The target is 6-carboxy-5,6,7,8-tetrahydropterin synthase from Candidatus Thioglobus sp.

Target sequence: MFVLKIVTDFASAHSLRDYPGDCARLHGHNWTVEMLVESEVLNDVGIAIDFREIKKQTKAVAKRLDHQYLNDIAPFDKLNPTAENIAKYFYEEVGQLINNQDVRVREVIIWETSRASVSYSQGKS

Starting nanobody, numbered sequentially along the chain: QVQLQESGGGLVQAGGSLRLSCAVSGITVSNANMYWYRQAPGKQRELVAIIYNDGIIIYADSAKGRFTISRDNTKNTVYLQMDNLKPEDTAVYYCNAYYDGLSYWGQGTQVTVSS

All structures and effects on binding described here are computed predictions, not laboratory measurements.

## Mutant 1: L102I

Of the starting design and the L102I mutant, the starting design is predicted to be much the better binder. In the binder's CDR3, L102 rests against N100 in a target loop. Isoleucine is similar in size and hydrophobicity, yet the mutant cannot be placed reliably on the target. Leucine's particular shape may matter here.

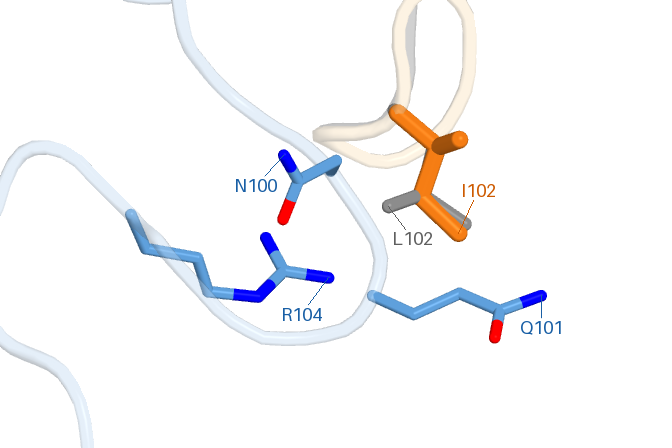
L102I near target N100, Q101 and R104, with the old side chain gray, the new one orange and target residues blue. In every panel, a dashed line is a polar contact in that particular model; the text goes by what most predictions agree on, which may be fewer bonds.

## Mutant 2: Y35N

Judged against the current lead, still the starting design, Y35N confers greatly diminished predicted binding. Y35, in CDR1, hydrogen-bonds to target E93 and lies against both E93 and Q96 on a helix. With asparagine, no dependable complex emerges. The short amide probably cannot replace the ring's reach and surface.

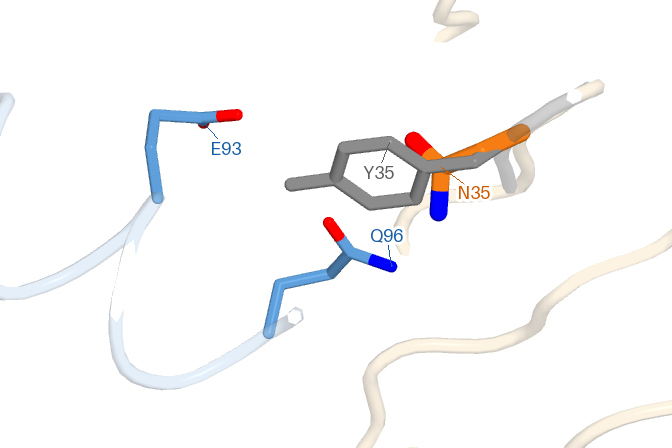
Y35N overlaid on the earlier pose, with target E93 and Q96.

## Mutant 3: L102R

Against the target, L102R makes for a far worse binder in the model. A long, positively charged side chain replaces the leucine touching target N100, and the binding geometry becomes uncertain. Together with L102I, this suggests a preference for leucine that the single modest contact does not fully explain.

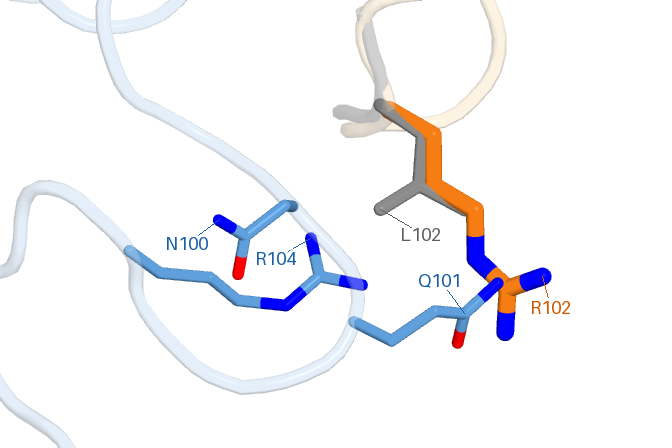
L102R overlaid on the earlier pose, with target N100, Q101 and R104.

## Mutant 4: I50Q

With I50Q, predicted binding suffers severely. I50, in CDR2, only grazes target R64 and E93. Glutamine could in principle hydrogen-bond to either, but the mutant finds no convincing placement. The isoleucine may matter mainly as hydrophobic support for neighboring binder residues.

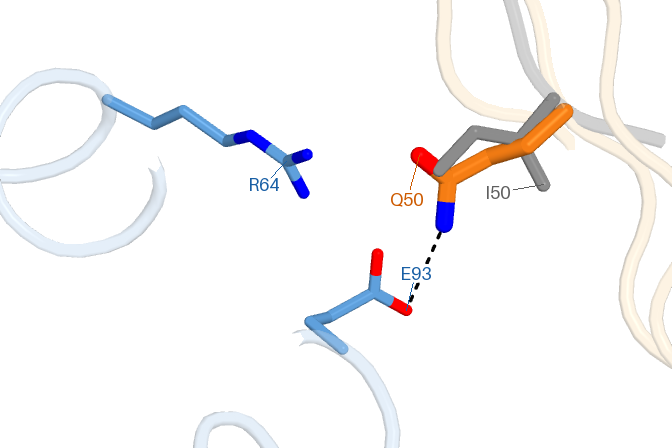
I50Q with target R64 and E93.

## Mutant 5: N96G

The N96G mutant is expected to bind far less tightly than the current lead. The binder's N96, in CDR3, hydrogen-bonds to the target's Q96. Glycine removes the amide and makes the backbone more flexible. Either effect could account for the lack of a well-defined complex.

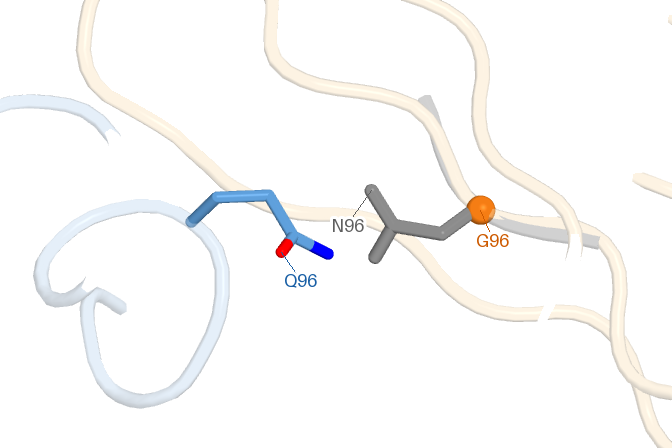
N96G overlaid on the earlier pose, with target Q96.

## Mutant 6: I58G

For I58G, predicted binding is higher, and this mutant becomes the current lead. I58, in CDR2, lies against target A74 and P75, whereas glycine just brushes A74. Other binder residues gain contacts: Y52 meets target P75, I56 meets K78 and Y98 meets E92, although Y52 loses its hydrogen bond to E93. The branched isoleucine may fit awkwardly, so that removing it lets its neighbors settle against the target.

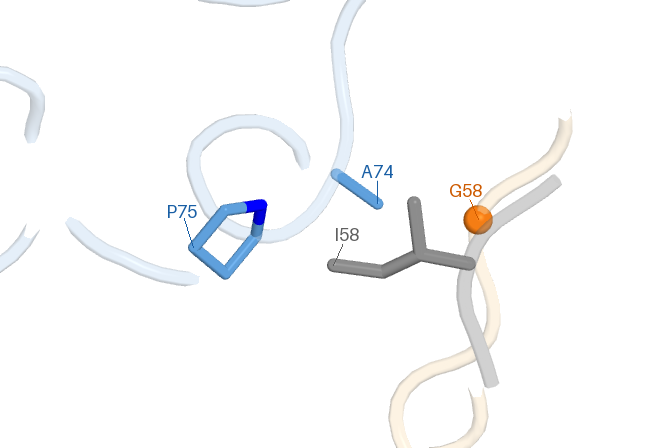
I58G with target A74 and P75.

## Mutant 7: Y98T

Between the current lead and its Y98T mutant, the prediction strongly favors the lead. The binder's Y98, in CDR3, spreads across target E92, G95 and Q96 and hydrogen-bonds to N99 in the following loop. Threonine keeps a hydroxyl but is presumably too short to cover this stretch, and the mutant has no reliable docking position.

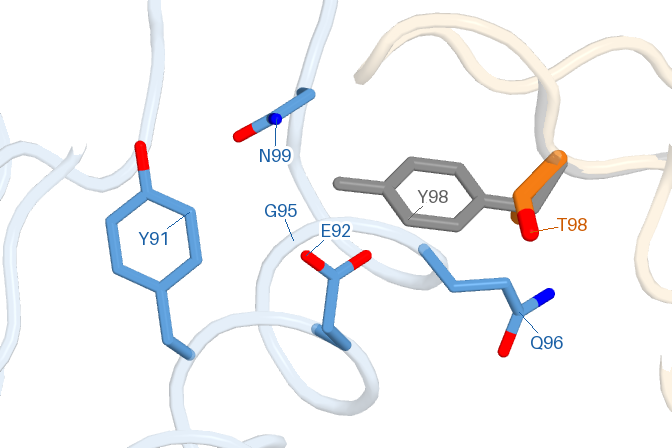
Y98T overlaid on the earlier pose, with target Y91, E92, G95, Q96 and N99.

## Mutant 8: S103A

Relative to the current lead, S103A confers diminished predicted binding. S103, in CDR3, touches target Q96 and hydrogen-bonds to its backbone. Alanine preserves the touch but loses the bond. Since the two residues differ only by a hydroxyl, that bond is the likely source of serine's advantage.

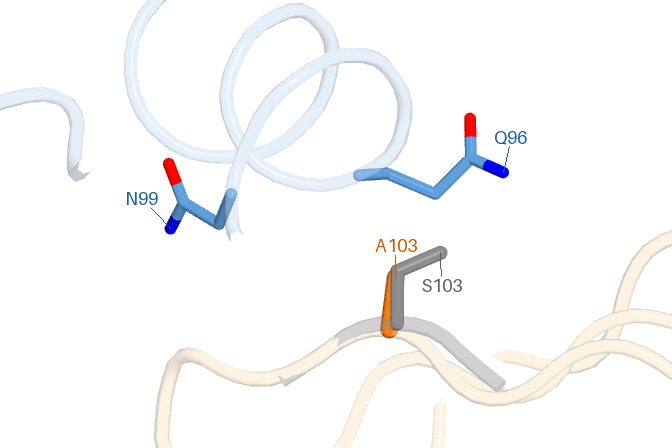
S103A with target Q96 and N99.

## Mutant 9: S103F

S103F makes for a much worse predicted binder. Phenylalanine also gives up the hydrogen bond to the backbone of target Q96, and here the model cannot settle on a complex. The penalty exceeds that of alanine, suggesting that there is little room for a ring so close to the target helix.

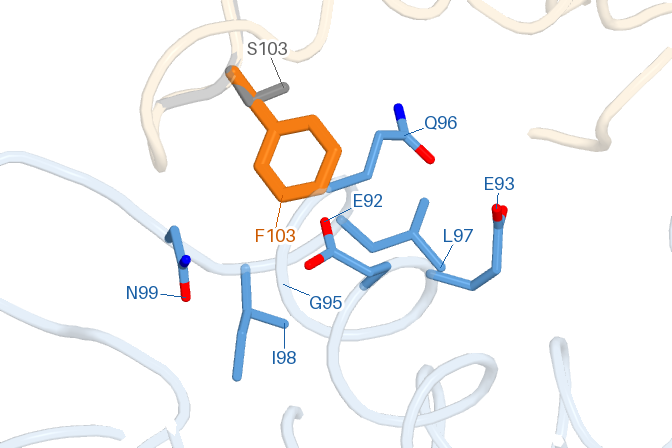
S103F overlaid on the earlier pose, with target E92, E93 and G95 through N99.

## Mutant 10: I50N

With I50N, computed binding suffers heavily. In the current lead, I50 has only a glancing contact with target E93, yet asparagine leaves the whole arrangement in doubt. This echoes I50Q and supports the idea that the position needs a nonpolar side chain.

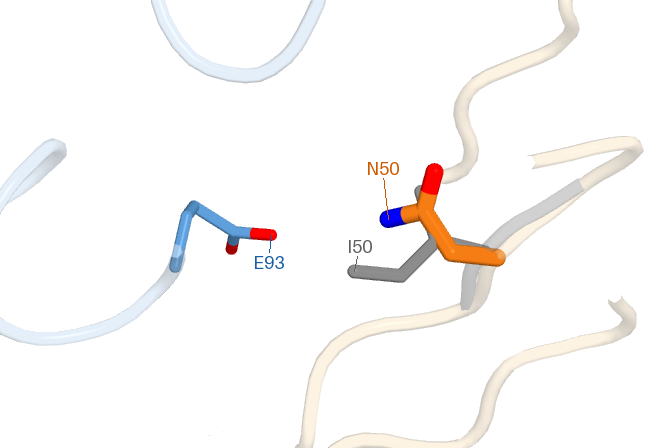
I50N overlaid on the earlier pose, with target E93.

## Mutant 11: Y35H

The Y35H mutant is predicted to bind much less tightly than the current lead. Histidine retains the hydrogen bond to target E93 and the contact with Q96, but no longer packs against E93. The binder shifts, and its Y98 loses the hydrogen bond to target N99. A smaller ring may have to pull the binder out of position to reach E93.

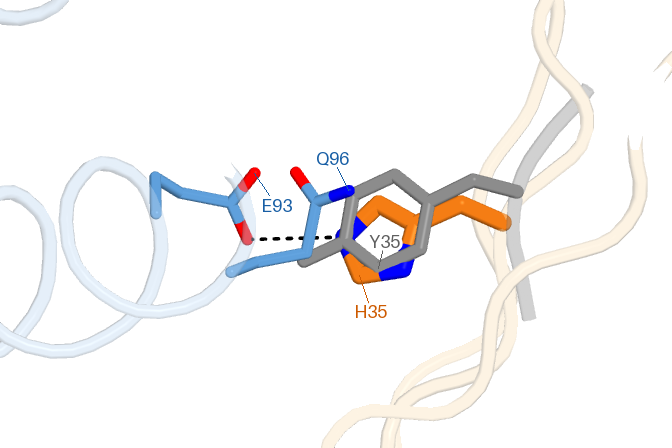
Y35H with target E93 and Q96.

## Mutant 12: G58Y

For G58Y, predicted binding is far higher, and this mutant becomes the current lead. Where glycine hardly reaches target A74, tyrosine lies against R64, I73 and A74. The binder's Y52 also regains its hydrogen bond to target E93. In the binder's framework, Y37 loses its hydrogen bond to target R64, and Q44 loses contact with K56.

An aromatic ring suits both the long arginine side chain and the nonpolar loop residues, which plausibly outweighs these losses. Since glycine and tyrosine both improve on isoleucine, shape appears to matter more than size alone.

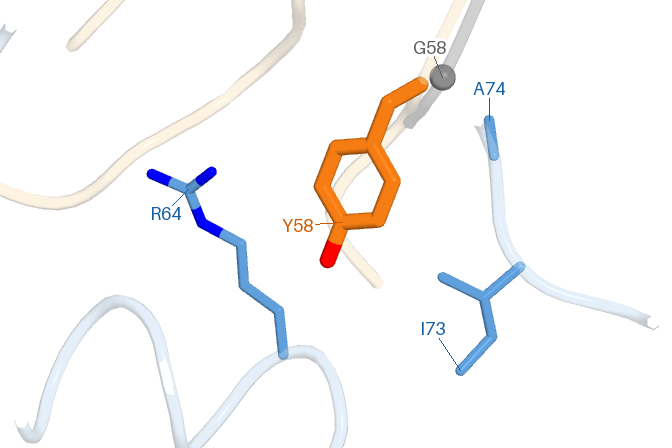
G58Y with target R64, I73 and A74.

## Mutant 13: I50V

Of the current lead and its I50V mutant, the lead is the better predicted binder. I50 skims target R64 and E93, while valine, one carbon smaller, keeps no consistent contact with the target. The penalty is milder than those of the amides tested on earlier leads. Hydrophobic character therefore seems to matter most, with isoleucine's extra length adding something.

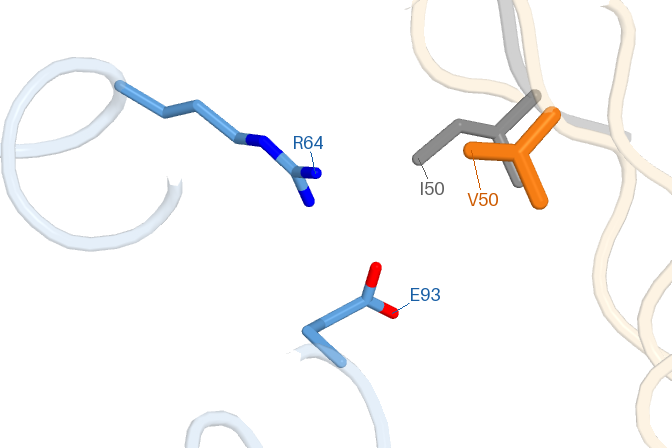
I50V with target R64 and E93.

## Mutant 14: N96Q

Judged against the current lead, N96Q confers sharply diminished predicted binding. The binder's N96 now both hydrogen-bonds to and rests against target Q96. The longer glutamine keeps a hydrogen bond and adds one to that residue's backbone, but gives up the packing. The binder's Y37 and S103 also stop packing against target Q96. The extra length probably disturbs a close fit that an added hydrogen bond cannot repay.

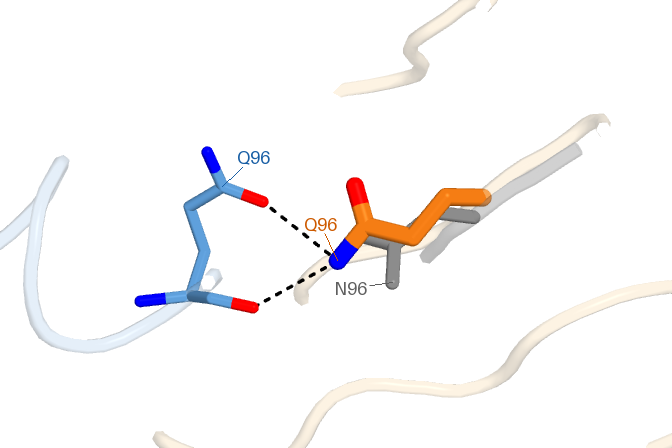
N96Q in the binder, with the target's Q96.

## Mutant 15: S103H

Against the target, S103H makes for a far worse binder in the model. Serine's contact and backbone hydrogen bond with target Q96 give way to an unresolved binding mode. Histidine can form hydrogen bonds, but its ring, like that of phenylalanine, is probably too bulky here.

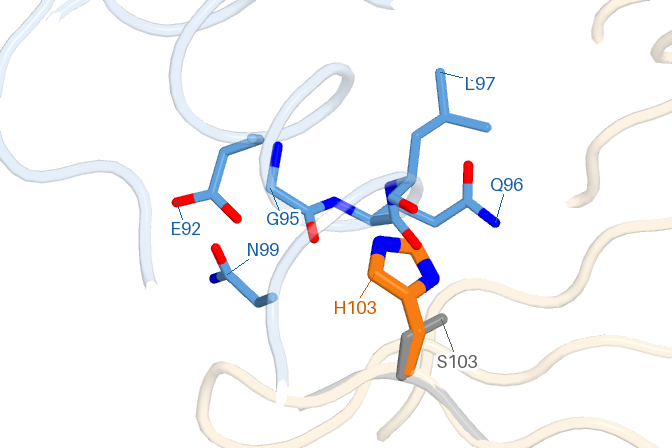
S103H overlaid on the earlier pose, with target E92, G95, Q96, L97 and N99.

## Mutant 16: Y35Q

With Y35Q, predicted binding suffers greatly. Glutamine is longer than asparagine but still lacks the flat ring that Y35 sets against target E93 and Q96, and no trustworthy complex results. Across the replacements tried, hydrogen-bonding ability alone appears insufficient.

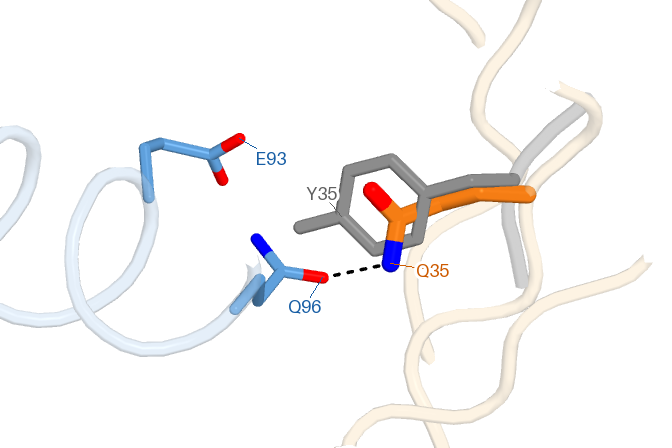
Y35Q with target E93 and Q96.

## What the target favors

The best design overall is the G58Y mutant. It differs from the start only by I58Y, has a confidently modelled interface and is predicted to bind far better.

Final sequence: QVQLQESGGGLVQAGGSLRLSCAVSGITVSNANMYWYRQAPGKQRELVAIIYNDGIIYYADSAKGRFTISRDNTKNTVYLQMDNLKPEDTAVYYCNAYYDGLSYWGQGTQVTVSS

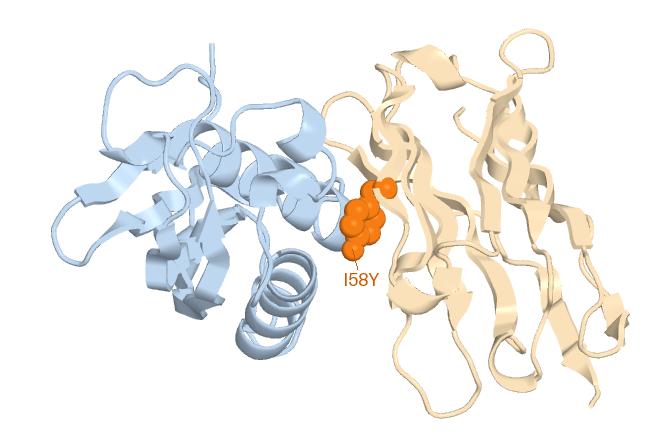
The final complex, with the target pale blue, the binder pale orange and the changed side chain, Y58, as orange spheres.

The predictions favor a close fit around the target helix bearing E93 and Q96. The binder's Y35 and Y52 hydrogen-bond to E93, while Y35, Y37, N96, Y98 and S103 surround Q96. Among the residues tried, tyrosine is preferred at binder positions 35 and 98, the short amide of asparagine at 96, and the small hydroxyl-bearing serine at 103.

On one flank, binder Y98 and the G101 backbone bond to target N99, and leucine is preferred at 102, beside target N100. On the other, the predictions favor tyrosine at 58 against target R64, I73 and A74, with binder L47 also touching R64 and I56 meeting P75 and K78. Isoleucine is favored at 50 despite its faint contacts.

The changes to avoid, by these predictions, are smaller side chains at 35 or 98, amides at 50, rings at 103, and glycine or glutamine at 96. Even conservative changes such as L102I and I50V carry a predicted cost.